Sequence edits in a minibinder against a bacterial N-acetyltransferase

Target, a bacterial N-acetyltransferase: MEKNIEVTHTSPEPEEYLALRAAAGLSPRDLEGARIALRNSIFTVVLRDSDKRLIGMGRIIGDGGCFYQIVDIAVSPDHQGKGYSKIIMSEIMNYLDEHAPKNSYASLIADVPADRIYRKYGFDYTAPQSVGMYKNY

Starting binder: SDEEEFIDVAEYVGELALEEVEKGGSLEEILQRHLPVLNYFMPNAEEAIALAYKIYEKLKAEKEAQ

Modelled complex:
């Protein structure tokens, strides 16, 4: 039987969120930090299988007016190759197209070579005029 | 499967690999480094690596013909 996936906009529970990040090879996050983060998303898209398991997600954080950042784009390894990341990106871009004010700024940090994919959605590099910078705490 | 997206991303990986191998890098290590993103479009790792390798060889041959 063909599986039906559910696309929802309700934040996942912190534990399943952290499990998806780990399965997708993303860096760890503190559990209490995850609780705070998931309460503060501007937009969340979640994909669940027929057993309600979290299989994919994406989030937008920011101030809701001037600056947005796309984070936590992930699909479970067992569900990759099925077009789910395209569904997630479509949801994210639709939200920004509908809600982002004129002259607002949306950014992300791409794991190379995924930057090739994000350019198709209109994202571009800040280099050479500026660079991304980070600090781990 | 997102075959079209896989080919596009794998061609980009091949271009990066041509530069890195020219500087002494290992193609095997380079393809393994990029496999997590390639797997988003072609989740069988052996198949993804094999096809990425073929794409790299095509790009290499095209560069050498110039």
């Amino acid at each position: 039987m063909e599986k039906n996936i559910e696309v929802t906009h309700t934040s996942p529970e912190p534990e399943e969120y952290l499990a998806l990040r780990a399965a997708a090879g993303l860096s760890p996050r503190d559990l209490e930090g995850a609780r705070i983060a998931l309460r503060n998303s501007i937009f969340t898209v979640v994909l669940r299988d027929s057993d309600k398991r979290l299989i994919g997600m994406g989030r937008i954080i920011g101030d809701g007016g001037c600056f947005y950042q796309i984070v936590d784009i992930a699909v479970s390894p067992d569900h990759q190759g099925k077009g789910y990341s395209k569904i997630i990106m479509s949801e994210i871009m639709n939200y920004l197209d509908e809600h982002a004010p004129k002259n607002s700024y949306a950014s992300l940090i791409a794991d190379v070579p995924a930057d090739r994919i994000y350019r198709k959605y209109g994202f571009d590099y800040t280099a050479p005029q500026s660079v991304g910078m980070y600090k781990n705490y | 499967s997102d075959e079209e997206e896989f080919i596009d991303v794998a061609e980009y990986v091949g271009e990066l690999a041509l530069e890195e191998v020219e500087k002494g890098g290992s193609l095997e290590e380079i393809l393994q480094r990029h496999l997590p993103v390639l797997n988003y479009f072609m989740p069988n790792a052996e198949e993804a690596i094999a096809l990425a390798y073929k794409i790299y060889e095509k790009l290499k041959a095209e560069k050498e013909a110039q």

All structures and the effects of every edit are inferred from computation, not measured.

Round 1. The H34V variant's predicted binding falls far below that of the starting design. Binder H34, in helix 2, rests against target V112 and P113, whereas the variant cannot be placed reliably. Valine may be too short to reach this target loop. The starting sequence remains the working design.

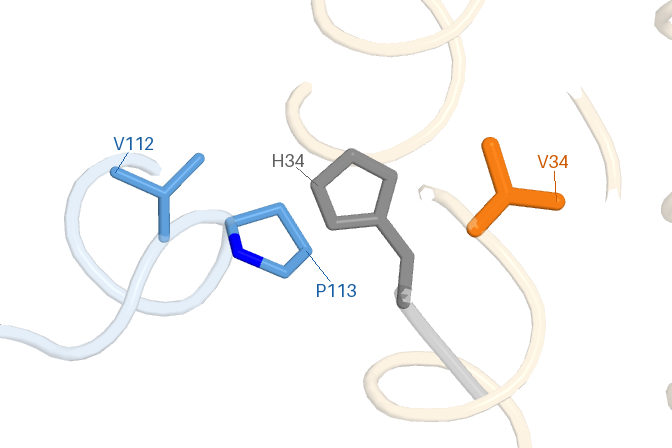
H34V laid onto the earlier pose, with the old side chain gray, the new one orange, and target V112 and P113 blue. In every panel, a dashed line is a polar contact in that particular model; a bond that most other predictions lack is treated as absent in the text.

Round 2. Variant H34F, modelled against the target, shows essentially no change in affinity. Phenylalanine keeps target P113 but loses V112, and the pose shifts, trading contacts elsewhere. Another ring can apparently stand in for histidine, but H34 stays.

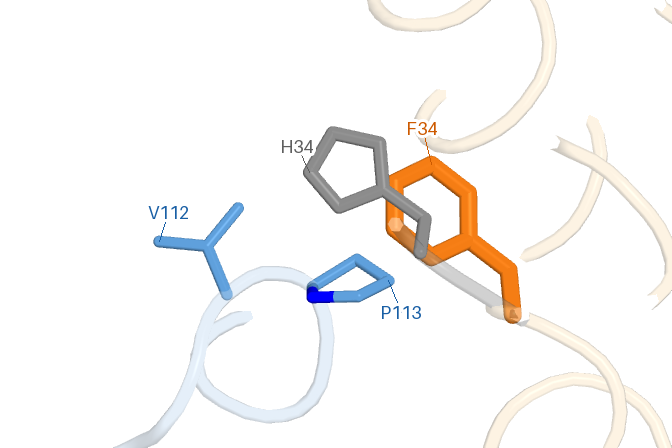
H34F beside target V112 and P113.

Round 3. The Y12E variant is assessed next, and its predicted binding is far weaker than the working design's. Binder Y12, in helix 1, lies against target P113, D115 and R116 and hydrogen-bonds to D115. The variant finds no dependable pose, plausibly because glutamate removes the ring and brings a negative charge toward D115. Y12 stays.

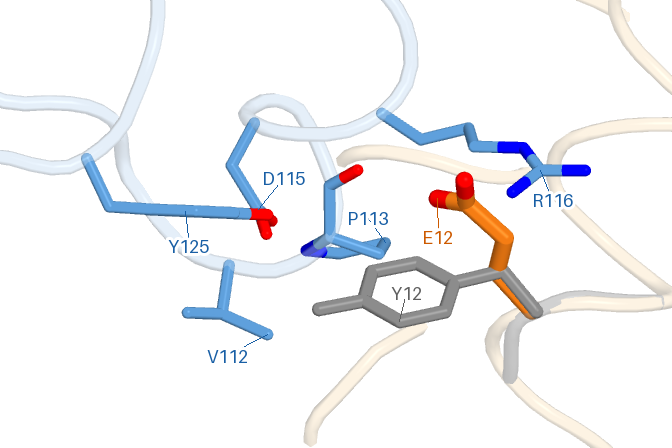
Y12E laid onto the earlier pose, near target P113, D115 and R116.

Round 4. The predicted outcome of F41L with P43F for target engagement is a loss. At the end of binder helix 2, F41 touches target I117, while L41 adds A114, Y118 and a backbone hydrogen bond to S85. In the following loop, P43 meets target Q80 and G81, while F43 spans G81 to G83. These contacts do not explain the loss, and neither edit is kept.

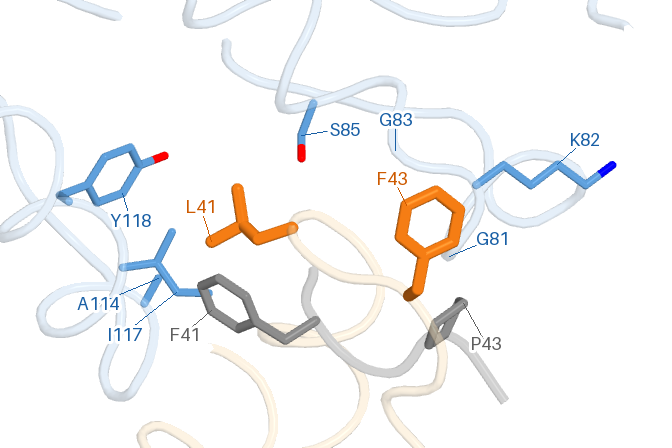
F41L and P43F near target G81 to G83, I117 and Y118, with the old binder laid onto the new pose.

Round 5. The variant with P36A and Y40R outperforms the working design in predicted binding. Binder Y40 contacts target V75, Q80, G81 and S85; R40 instead forms a salt bridge with D111 and a backbone hydrogen bond to S85. Binder position 36 makes no lasting contact either way, although removing proline may steady helix 2. Either edit could be responsible, and both are carried forward.

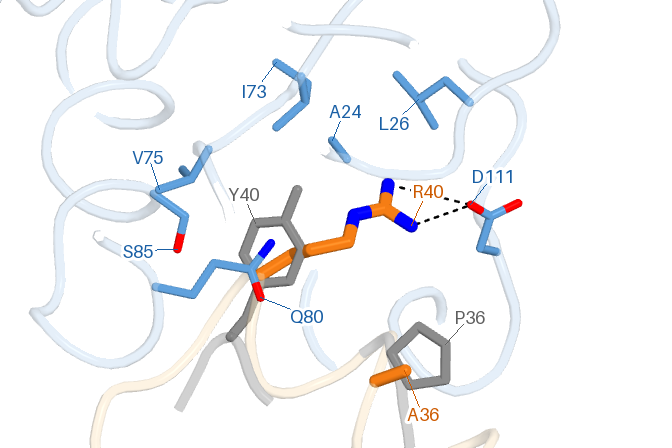
Y40R and P36A, with target V75, Q80, S85 and D111.

Round 6. The variant with D8E, I30D, R40Y and K63R shows essentially no change in computed affinity. The salt bridge from binder position 8, in helix 1, moves from target R116 to K120. Y40 gives up target D111 for A74, Q80 and a hydrogen bond to the A24 backbone. Binder positions 30 and 63 make no steady contact. None is kept.

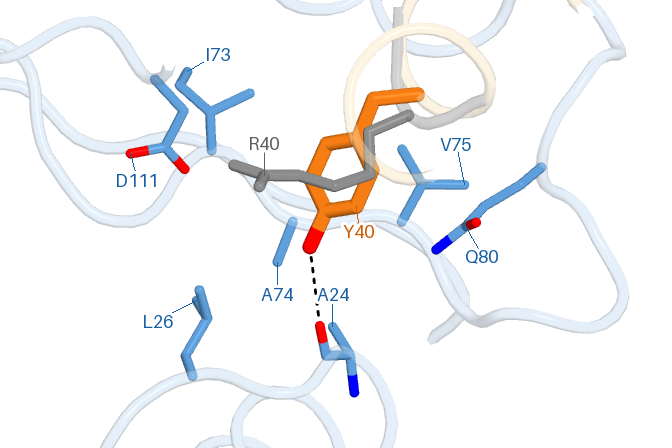
R40Y among target A24, A74, Q80 and D111.

Round 7. For D8F, predicted binding is far weaker than that of the working design. Phenylalanine still touches target R116 but cannot form aspartate's salt bridge, and binder E5 loses its bridge to target K86. A bulky apolar ring probably suits this charged patch poorly. D8 stays.

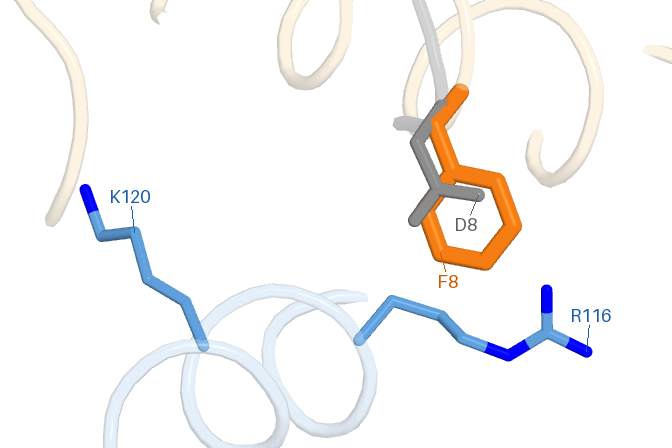
D8F beside target R116 and K120.

Round 8. The predicted outcome of D8Q, Y12N, H34W and P43L together is a large loss. The original residues contact target G81, P113, D115 and R116, while the variant has no reliable placement. Loss of the Y12 ring is a plausible cause, given round 3, but is not isolated here. All are discarded.

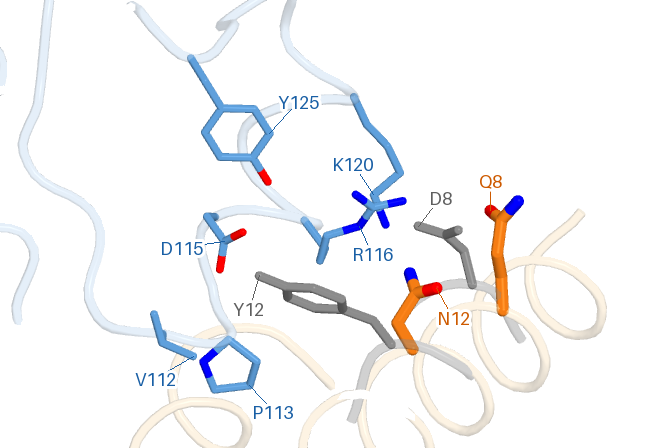
Y12N and D8Q near target P113, D115, R116 and K120.

Round 9. The A36G variant's predicted binding parallels that of the working design. Neither residue contacts the target steadily, and glycine's usual cost to a helix is not apparent. A36 stays.

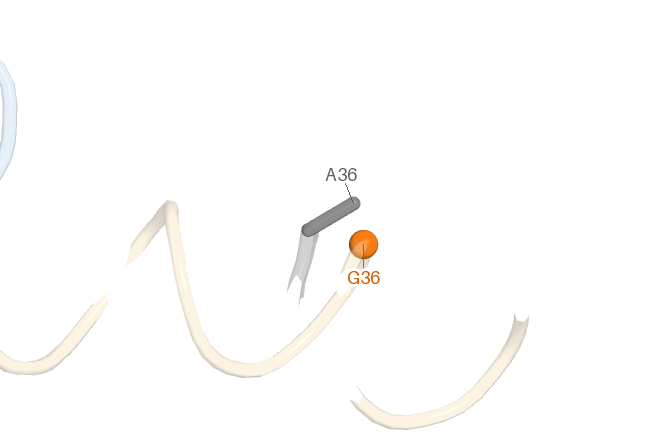
A36G, with no target residue close enough to draw.

Round 10. Variant E5R, modelled against the target, shows a large loss in affinity. Binder E5, in helix 1, forms a salt bridge with target K86 and touches K120. Arginine lies against target I117 and K120 without that bridge, and its positive charge is probably repelled by the lysines. The edit is dropped.

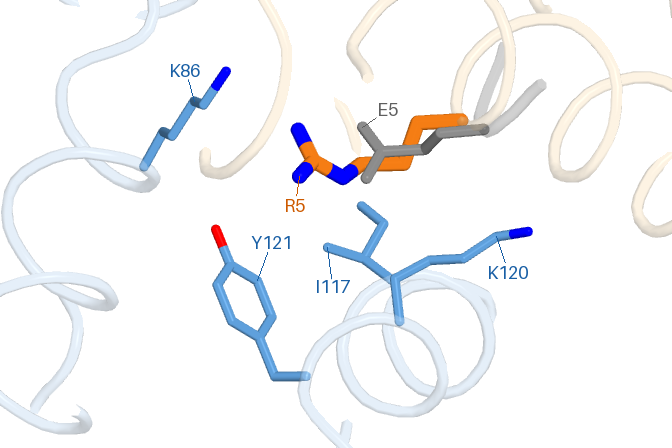
E5R among target K86, I117, K120 and Y121.

Round 11. Assessed together, H34R, R40L, A48I and A50E give predicted binding on par with the working design. R34 touches target V112 as well as P113. L40 exchanges the salt bridge to target D111 for apolar contact with I73, A74 and V75, which may compensate. Binder positions 48 and 50, in helix 3, have no lasting target contact. None is kept.

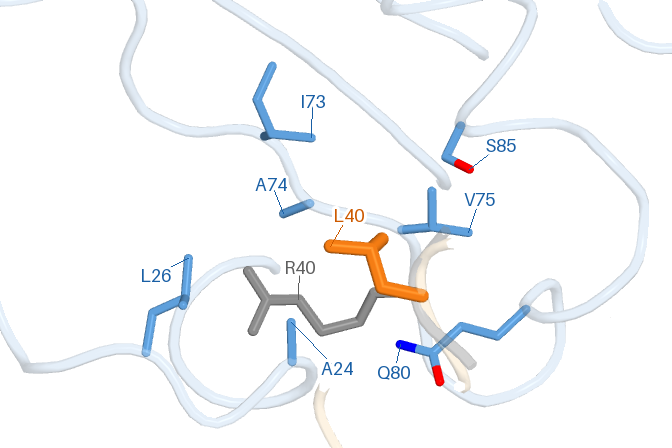
R40L beside target I73, A74 and V75.

Round 12. The predicted outcome of D8N, L38M, N39M and R40V is essentially no change. N8 and V40 lose the salt bridges to target R116 and D111, though N8 still touches R116. In helix 2, M38 and M39 retain target P113 and Q80, respectively, and M39 adds a backbone hydrogen bond with G81. New packing elsewhere, on target A114 and I117, may offset the losses. The working design stands.

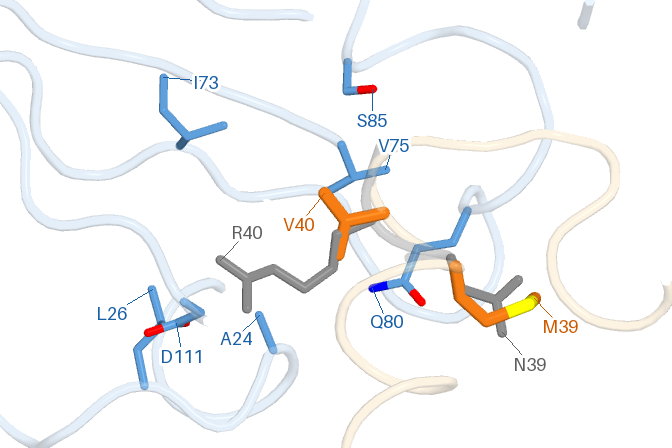
R40V and N39M near target Q80, S85 and D111.

Round 13. The D8Q variant underperforms the working design in predicted binding. A hydrogen bond to target K120 replaces the salt bridge with R116, and binder E5 loses its bridge to target K86. The missing charge probably matters, although neutral asparagine is tolerated alongside other edits in round 12. D8 stays.

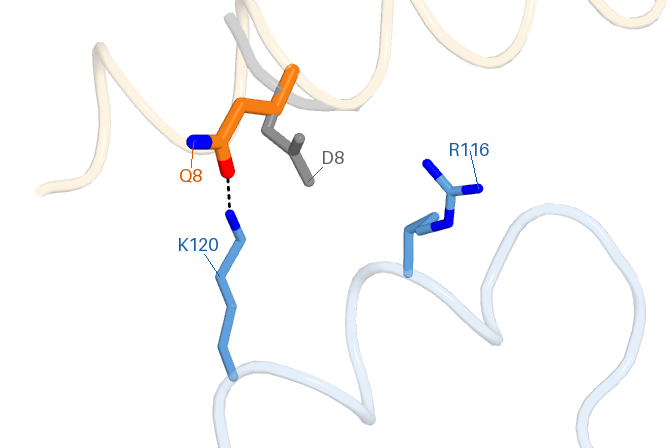
D8Q beside target R116 and K120.

Round 14. The variant with Y12F and R40M shows about the same computed affinity as the working design. F12 keeps tyrosine's packing without the hydrogen bond to target D115, suggesting that the ring matters more than the hydroxyl. M40, like leucine, trades target D111 for I73, A74 and V75. Neither is kept.

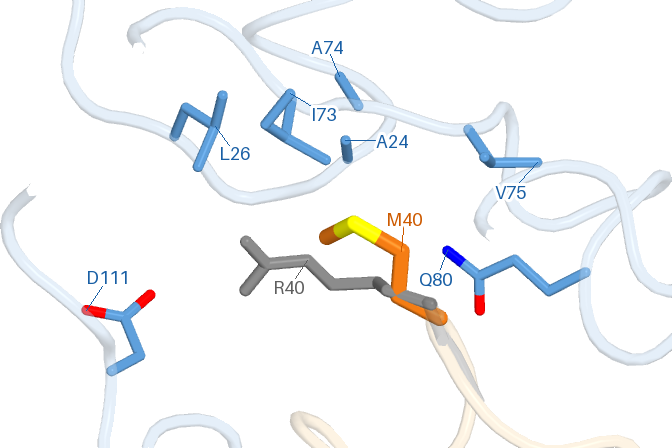
R40M among target I73, A74, V75 and D111.

Round 15. With D2W, Y12W, R40S and F41D, predicted binding is far weaker than the working design's. W12 preserves tyrosine's contacts, but W2 and S40 lose salt bridges to target K86 and D111. Binder F41 sits among target I73, A114, I117 and Y118; D41 hydrogen-bonds to Y118 but loses I73 and I117. A charge in this apolar pocket is probably costly, though its share is not isolated. All are discarded.

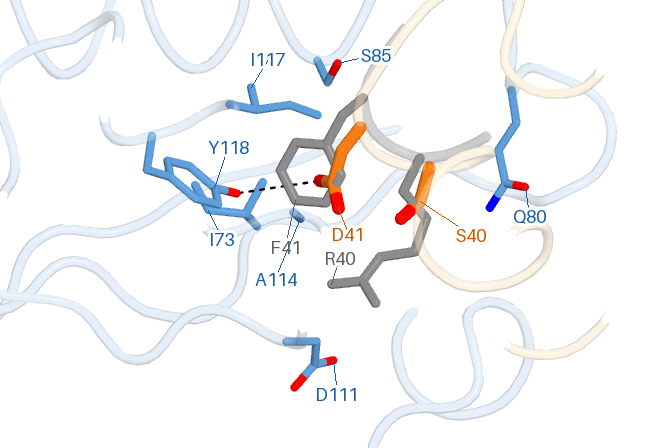
F41D and R40S near target I73, D111, A114, I117 and Y118.

Round 16. The M42S variant's predicted binding roughly matches that of the working design. Binder M42, in the loop, only grazes target G81, S85 and I117, and serine grazes G81 alone, so there seems little to lose. M42 stays.

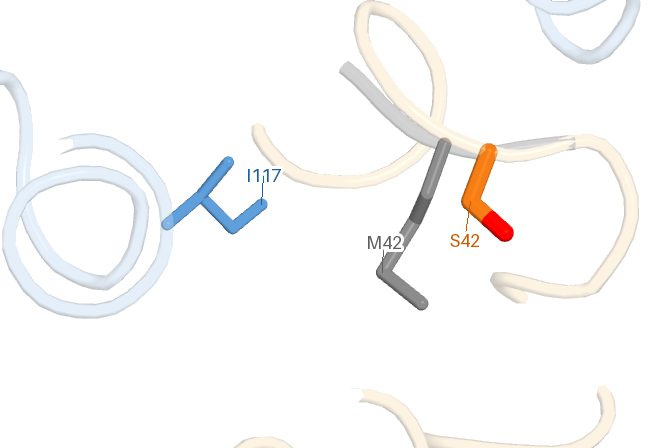
M42S beside target I117.

Round 17. The variant with D2L, N39T, F41Y and P43D shows a large loss in computed affinity. The original residues engage target K86, Q80, the pocket around I117, and G81, respectively, but no trustworthy pose emerges for the variant. A hydroxyl may fit that pocket poorly, although no single edit can be blamed. The set is dropped.

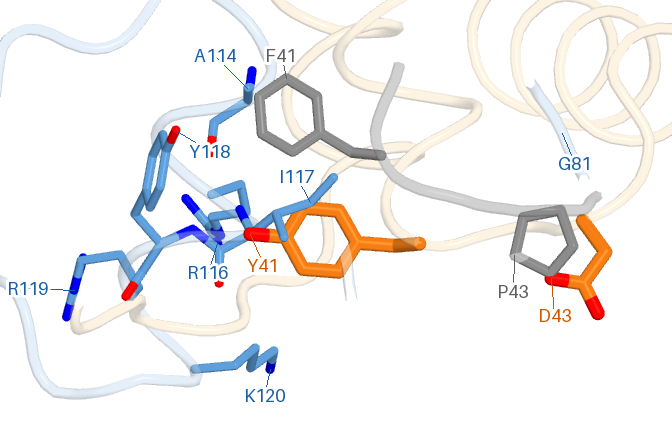
F41Y and P43D laid onto the earlier pose, near target G81, A114, I117 and Y118.

Round 18. Here P43D is assessed alone, and its predicted binding is stronger than the working design's. Aspartate keeps proline's contact with target G81 and adds hydrogen bonds to the backbone of K82 and G83, whose amide groups probably suit a carboxylate. Binder R40 also gains contact with target L26 and a hydrogen bond to the I73 backbone. P43D is carried forward, and the loss in round 17 likely involves the accompanying edits.

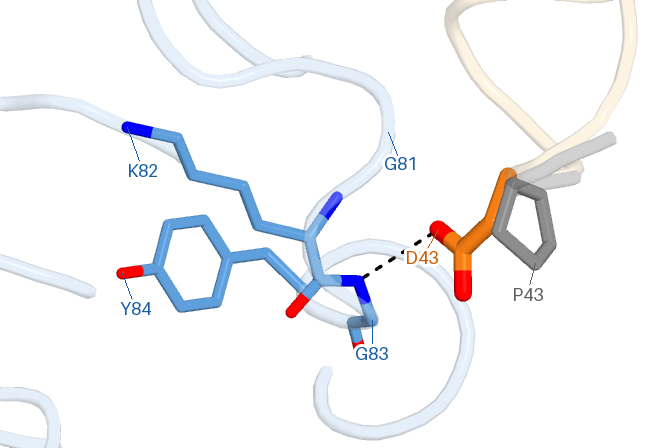
P43D beside target G81, K82, G83 and Y84.

Round 19. The predicted outcome of E5D, V9L, H34Y and Y53K for target engagement is an improvement. The salt bridge from binder position 5 moves from target K86 to K120, and binder D2 also loses K86. L9 rests against target R116 and I117, where valine scarcely reaches I117, and Y34 adds target V112 to P113. Binder position 53, in helix 3, makes no steady contact. Fuller packing may explain the gain, but no edit is isolated. All are carried forward.

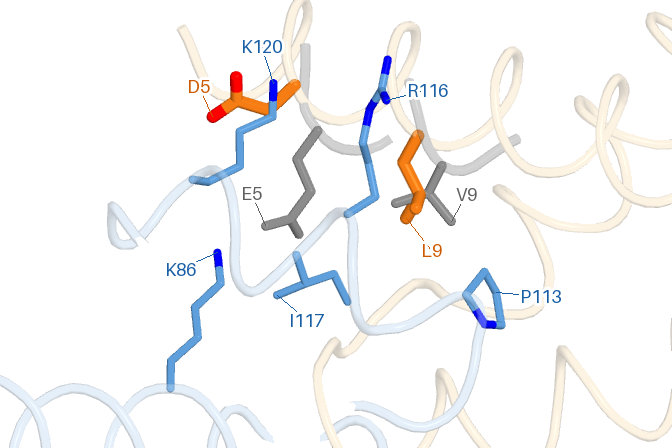
E5D and V9L near target K86, R116, I117 and K120.

The best design combines E5D, V9L, H34Y, P36A, Y40R, P43D and Y53K. Its interface is confidently modelled, and its predicted binding is far stronger than at the start.

Final binder: SDEEDFIDLAEYVGELALEEVEKGGSLEEILQRYLAVLNRFMDNAEEAIALAKKIYEKLKAEKEAQ

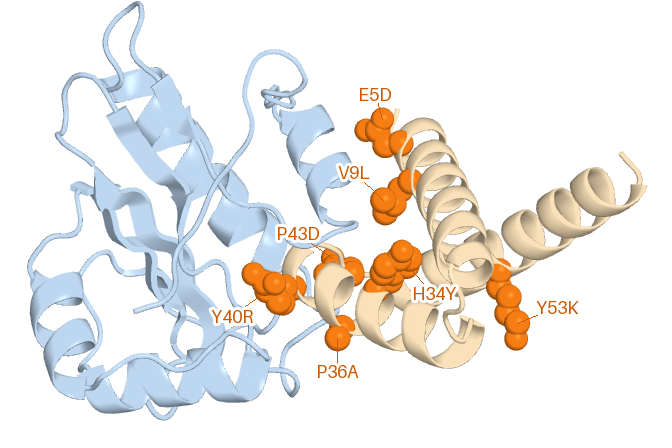
The final complex, with the target pale blue, the binder pale orange, and side chains that differ from the start as orange spheres.

The predictions favor acidic residues at binder positions 5 and 8, facing target R116 and K120, and aspartate at 43, facing the backbone of target K82 and G83. Between these polar anchors they favor an aromatic ring at 12 and a side chain with enough reach at 34, both against target P113, and phenylalanine at 41 among target I73, A114, I117 and Y118. Binder L9, Y34, A36 and R40 are supported only as parts of combined edits. Position 40 appears permissive, accepting aromatic or aliphatic residues alongside other changes, and position 42 tolerates serine. The predictions disfavor arginine at 5, phenylalanine or glutamine at 8, glutamate at 12 and valine at 34. Every variant replacing F41 also fares worse, though always with other edits present.